# Variants of a minibinder against a Bacillaceae ATPase

The target was an ATPase from Bacillaceae, possibly a single domain of it.

Target sequence: MAMPISIPDLSSRPFSLTVDRIIDSLPDALFLAWTKQFDLWFASPGSVLMNGEVNSVFFFETIYEFETERKAKRHPHYGRFLRLEPNRLIELTWVTGVEGTKGAETVVTIELESNTNGTHLRLTHAGFPDEESRNQHEQAWPIVLEELDKRMRASTTQE

Starting binder sequence: SFDKFARRLRDDEEFRESFIDMVKWVMDKEDTRAFEEAVLNYIKNGGDPKTQKVLLEILKKIR

Predicted structure:
């Protein structure tokens, strides 16, 4: 019954990026992290609406906190799941505000391949409205993936 | 959990406005079905009355 909603047409937004990382975790844990667990590694607590099914929508916020009484900046993120291949592929759309995708519905594709050193995660993010938006995400994604890697290591029980 | 998300919608106006914007601008009506079912279940299970009121107001704005 899961009839896909049409995939965004990215032909007028040709800017993209690819980031690769080996993460010391199994593909099933990473698949779960990207489809159901943003609140454990990416999003502020209590901000996540996420179901992990084709055509379902997700929403969450990230928040910077300042040292003073100034309000933290809020970065709402939302999108919908496009393709899901268990433990191998997550594809979703990605919309953020003026400091991110500027309202453009971009596409993130996560590919997972197990190897002897962990899981090779390849993130492709396409459909940015301009080079500035693409360049900002290209700088941010390695940091985000480093936090994912740290979270996955912290979740491993060695006791 | 939906209760934590729902209470955030109740208590945090900026968060609530961001969520409503997402629903109105990005999603078609079939994509909101899971949220609508979650709201109905929250009400049936006797969820916090103030939270119920906020959730119903959001549903009215979506429809």
């Amino acid at each position: 019954m899961a009839m896909p909603i049409s995939i965004p047409d990215l032909s007028s937004r040709p800017f993209s990026l690819t980031v690769d990382r080996i993460i010391d975790s199994l593909p099933d844990a990473l698949f779960l992290a990207w489809t159901k667990q943003f609140d454990l590694w990416f999003a502020s607590p209590g901000s996540v609406l996420m179901n992990g099914e084709v055509n379902s929508v997700f929403f969450f916020e990230t928040i910077y906190e300042f040292e003073t009484e100034r309000k933290a900046k809020r970065h709402p993120h939302y999108g919908r799941f496009l393709r899901l291949e268990p433990n191998r592929l997550i594809e979703l759309t990605w919309v953020t505000g003026v400091e991110g995708t500027k309202g453009a519905e971009t596409v993130v594709t996560i590919e997972l391949e197990s190897n002897t050193n962990g899981t090779h995660l390849r993130l492709t993010h396409a459909g940015f409205p301009d080079e500035e938006s693409r360049n900002q995400h290209e700088q941010a994604w390695p940091i985000v993936l480093e936090e994912l890697d740290k979270r996955m290591r912290a979740s491993t029980t060695q006791e | 959990s939906f209760d934590k998300f729902a209470r955030r919608l109740r208590d945090d106006e900026e968060f609530r406005e961001s969520f409503i914007d997402m629903v109105k601008w990005v999603m078609d009506k079939e994509d909101t079905r899971a949220f609508e079912e979650a709201v109905l279940n929250y009400i049936k299970n006797g969820g916090d009355p103030k939270t119920q009121k906020v959730l119903l107001e959001i549903l009215k704005k979506i429809r």

All structures and binding effects described here were computed, not measured.

1. The first design carried F15V in helix 2 of the binder, where the phenylalanine lay against target residues S47, F59 and E61. It was predicted to bind worse than the start, which was retained. No reliable pose emerged, but valine was probably too short to fill the space occupied by the ring.

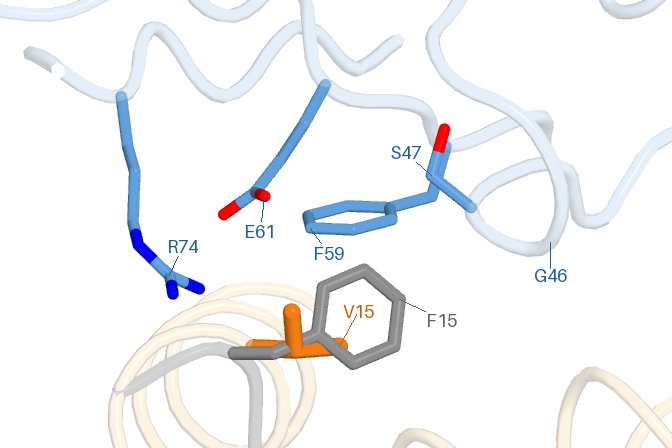
F15V laid onto the earlier pose, with the old side chain in gray, the new one in orange and target residues including S47, F59 and E61 in blue. Throughout, dashed lines are the polar contacts of just the one model drawn; the discussion ignores those that don't recur across predictions.

2. F15E replaced the same ring, beside target S47, F59 and E61, with an acid. This design also came out behind the start in the prediction and could not be placed with confidence. Loss of aromatic packing may explain both results, perhaps compounded here by a negative charge near target E61.

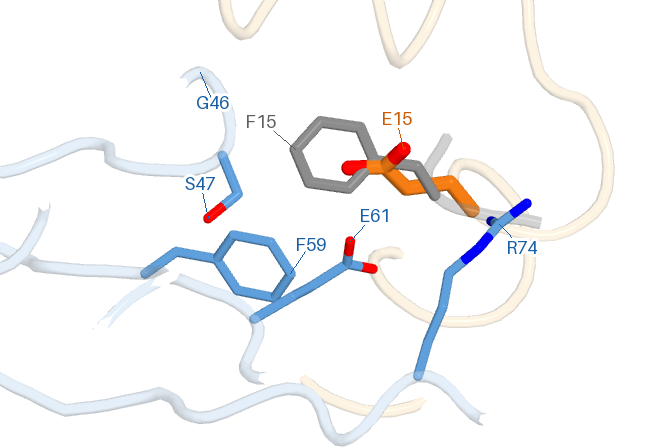
F15E with target residues S47, F59, E61 and R74.

3. E30G removed a binder loop side chain that had no consistent contact with the target. The result was a predicted gain, and the mutation was carried forward. Glycine made no consistent contact either, but binder R8 gained contact with target G46 and a hydrogen bond to the P45 backbone. Binder S18 traded target P76 for a hydrogen bond to E61, and binder F19 lost target L49. The benefit was probably indirect, with glycine letting the loop adopt a more suitable shape.

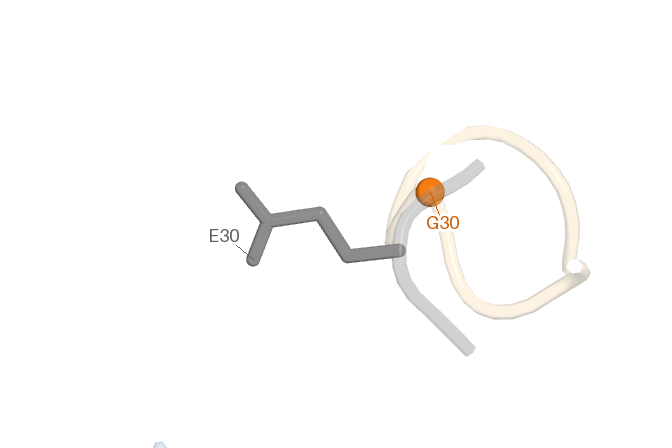
E30G with the old binder laid onto the new pose and no target residue near enough to be drawn.

4. D31A altered the next loop residue, which touched target Y78 and hydrogen-bonded to it through the binder backbone. Predicted binding was essentially unchanged from the best design so far, and aspartate was kept. Alanine still touched Y78, though without the hydrogen bond, suggesting that the carboxylate contributed little in this pose.

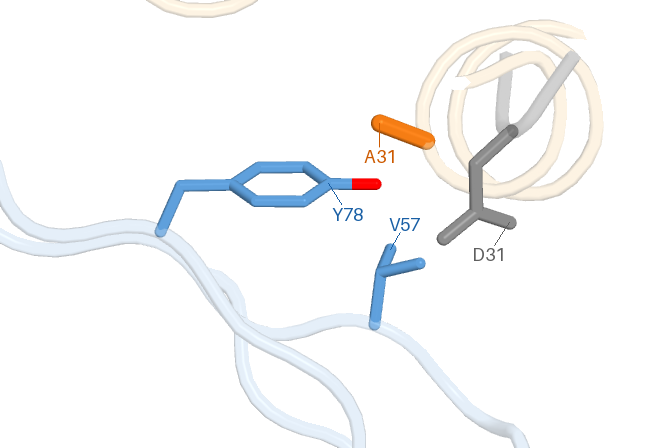
D31A with target V57 and Y78, the old binder laid onto the new pose.

5. V26E put an acid in helix 2, where valine had rested against target Y78 and V95. The design was predicted to bind far better, making V26E+E30G the best design so far. The glutamate lay along target Y78 and G79 and formed a salt bridge with R80, despite the nearby negative charge of target E105. The pose shifted: binder S18 gained target F59 and P76 and binder F19 regained L49, while some other contacts lapsed. Glutamate probably suited this site because its methylene groups could cover the tyrosine while its tip reached the arginine.

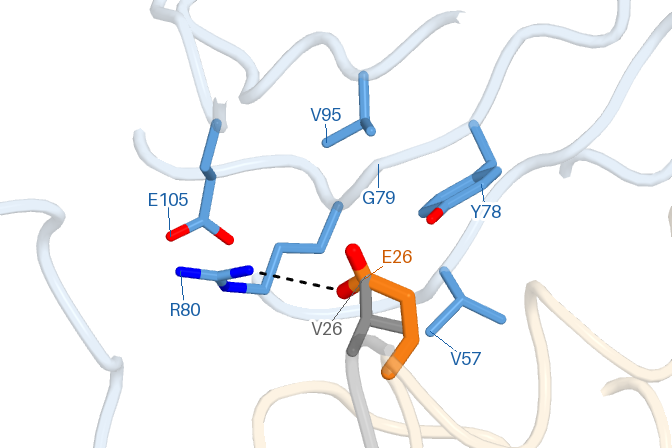
V26E with target Y78, G79, R80, V95 and E105, the old binder laid onto the new pose.

6. T32I changed a loop threonine that contacted target V57. A predicted loss followed relative to the best design so far, and the mutation was dropped. Isoleucine still contacted V57, while binder S18 lost target F59 and P76. The local contacts did not explain the loss, although the bulkier residue may have displaced helix 2.

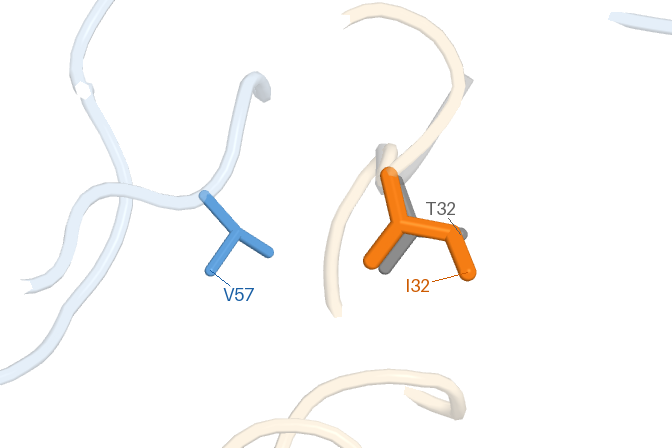
T32I with target V57.

7. F19I replaced a helix 2 ring that lay against target L49 and F59. The design came out far behind in the prediction and was set aside. Isoleucine reached only F59, and binder E14 lost contact with target R74. A shorter, branched side chain apparently could not span both hydrophobic target residues.

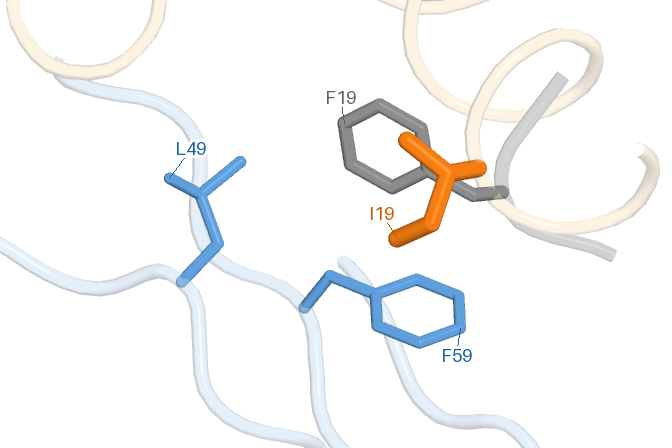
F19I with target L49 and F59.

8. D31F returned to the loop aspartate, which now touched target N55 and formed backbone-to-backbone hydrogen bonds with N55 and V57. The predicted loss was large, so aspartate stayed. Phenylalanine lay against target R80 instead, and both the backbone bonds and the salt bridge from binder E26 to R80 disappeared. Since alanine had been tolerated, albeit in the earlier pose, the likely cause was a bulky ring rearranging the loop.

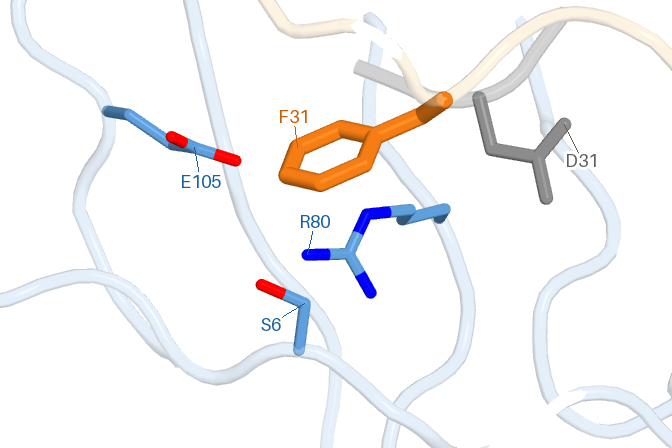
D31F with target S6, R80 and E105, the old binder laid onto the new pose.

9. K29E reversed the charge of a loop lysine that rested against target R80. This design was predicted to bind far worse than the best design so far and was not kept. The glutamate maintained that contact, added a salt bridge to R80 and hydrogen-bonded to target S6, while binder S18 lost target F59. These contacts did not account for so large a loss. One possibility is that another acid crowded a region already holding binder E26 and target E105.

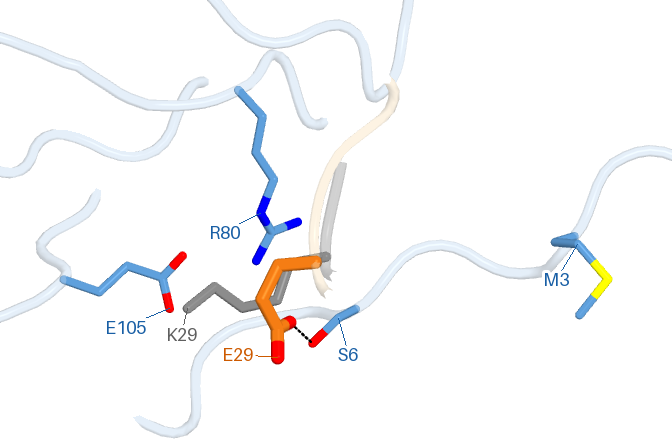
K29E with target M3, S6, R80 and E105.

10. W25F changed a helix 2 tryptophan that only grazed target Y78. It came out ahead in the prediction, and W25F+V26E+E30G became the best design so far. Phenylalanine settled against target Y78, V95 and E105, and binder F5, E26 and K29 gained contacts with target F59, V57 and S6, respectively. The smaller ring probably fitted this surface more closely than the indole had.

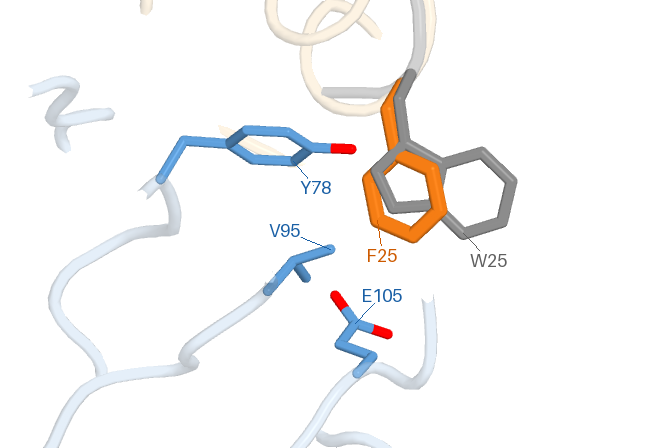
W25F with target Y78, V95 and E105.

11. D12G removed an aspartate in the loop between helices 1 and 2 that formed a salt bridge with target R74. The prediction was about level with the best design so far, and the mutation was not adopted. Glycine had no lasting contact, but binder R8 gained hydrogen bonds to target S44 and the P45 backbone and touched G46. These may have offset the lost salt bridge, or the bridge may have mattered little.

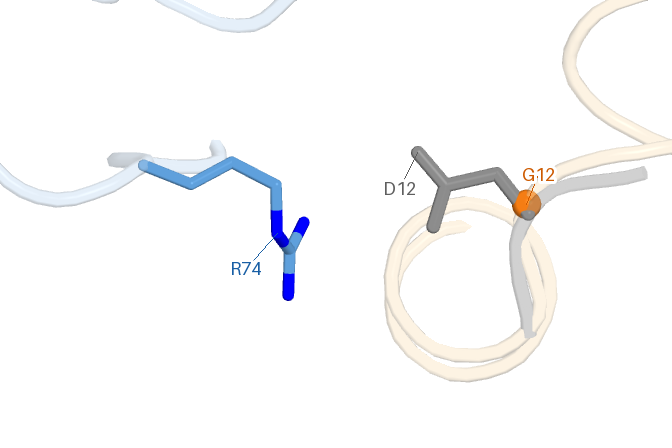
D12G with target R74.

12. M22F introduced a ring in helix 2, where methionine touched target V57, F59 and Y78. The design was predicted to bind worse, and methionine was retained. Phenylalanine kept those partners and added target L49 and F58, but binder F5 lost target F59 and binder K29 lost target S6. The rigid ring may have made its extra contacts at the expense of the surrounding fit.

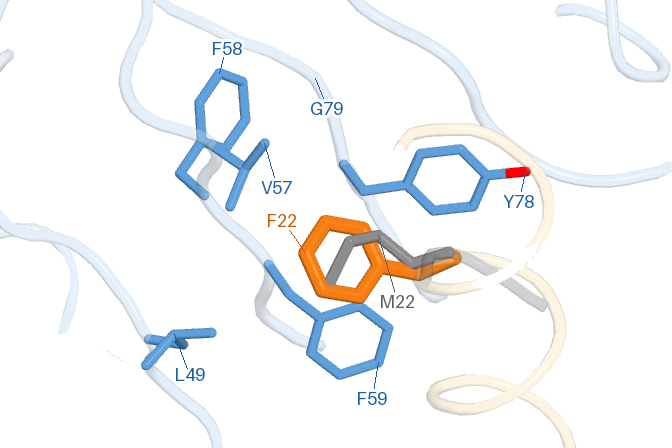
M22F with target L49, V57, F58, F59 and Y78.

13. F19E placed an acid where the binder ring had met target L49 and F59. A large predicted loss resulted, leaving the best design so far unchanged. The pose was too uncertain to assign contacts. As with isoleucine, the ring's packing was presumably missed, and burying a charge against hydrophobic residues would carry a further cost.

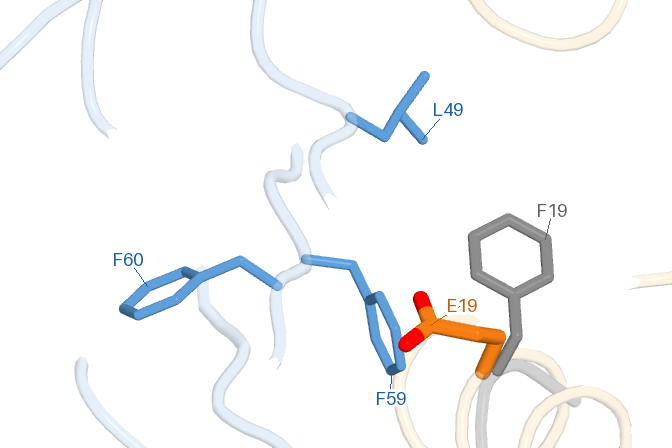
F19E laid onto the earlier pose, with target L49, F59 and F60.

14. F15Y added a hydroxyl to the ring that contacted target S47, F59 and E61. The design fell far behind the best design so far in the prediction and was discarded. Tyrosine preserved those contacts and hydrogen-bonded to the S47 backbone, yet binder F5 lost target S47 and F59, and binder A34 lost target N51. Accommodating the hydroxyl probably disturbed other packing. Together with the valine and glutamate results, this suggested a site closely matched to phenylalanine.

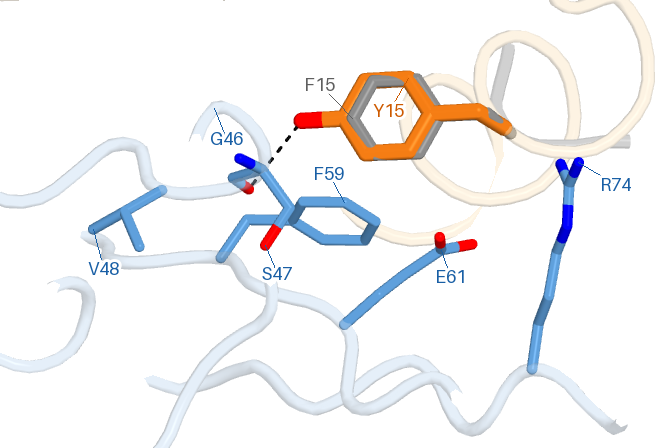
F15Y with target residues including S47, V48, F59 and E61.

15. F19M substituted a flexible hydrophobic chain for the ring spanning target L49 and F59. Binding was predicted to be far worse, and phenylalanine stayed. Like isoleucine, methionine touched only F59, and binder K29 also lost target S6. All the substitutions at this position pointed to a need for the ring's breadth as well as its hydrophobicity.

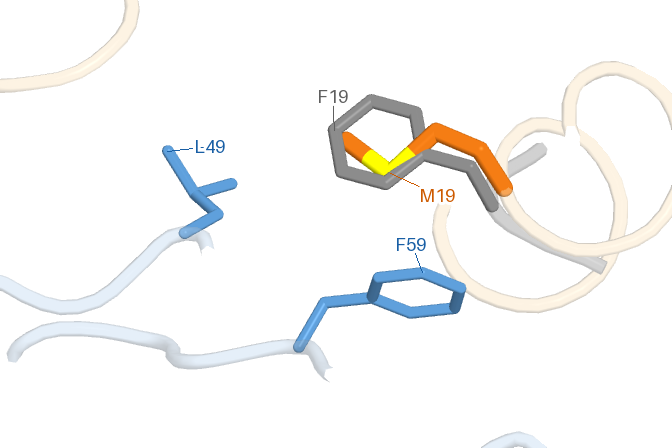
F19M with target L49 and F59.

16. G30L added a side chain to the loop glycine, which only brushed target N55, V57 and R80. The outcome was a large predicted loss, and glycine was kept. Leucine contacted V57 and R80, but binder F25 lost target Y78 and V95, and binder S18 lost target F59. Because glycine also outperformed glutamate, the loop probably needed either its backbone freedom or its lack of bulk.

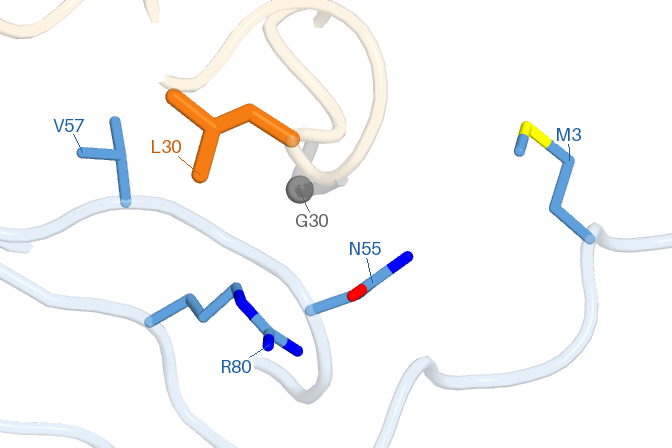
G30L with target M3, N55, V57 and R80.

The best design overall was W25F+V26E+E30G. It had a confidently modelled interface and was predicted to bind far better than the start.

Final binder sequence: SFDKFARRLRDDEEFRESFIDMVKFEMDKGDTRAFEEAVLNYIKNGGDPKTQKVLLEILKKIR

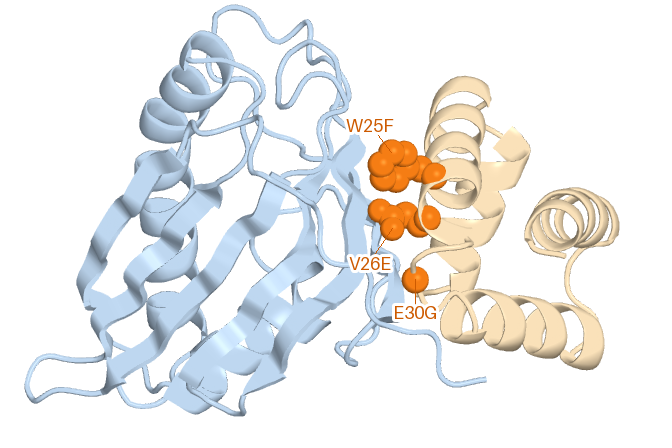
The whole final complex, with the target in pale blue, the binder in pale orange and side chains that differ from the start as orange spheres.

The predictions favored a binder whose helix 2 covered the hydrophobic target surface formed by L49, V57, F59, Y78 and V95. Among the residues tried, they preferred phenylalanine at binder positions 15, 19 and 25, flexible methionine at 22, and glutamate at 26 to pair with target R80. Binder F5 and F35 added contacts around target L49 but were not varied. In the loop after helix 2, the preferred residues were lysine at 29, glycine at 30 and threonine at 32, with a small residue at 31, where the aspartate backbone paired with target N55 and V57. The salt bridge from binder D12 appeared dispensable.

The predictions disfavored replacing the rings at binder positions 15 and 19 with aliphatic or acidic side chains, adding a hydroxyl at 15 or a ring at 22, placing an acid at 29, and introducing bulky hydrophobic residues at 30 to 32. A new hydrogen bond, salt bridge or packing contact did not ensure a predicted gain, particularly when packing elsewhere was lost.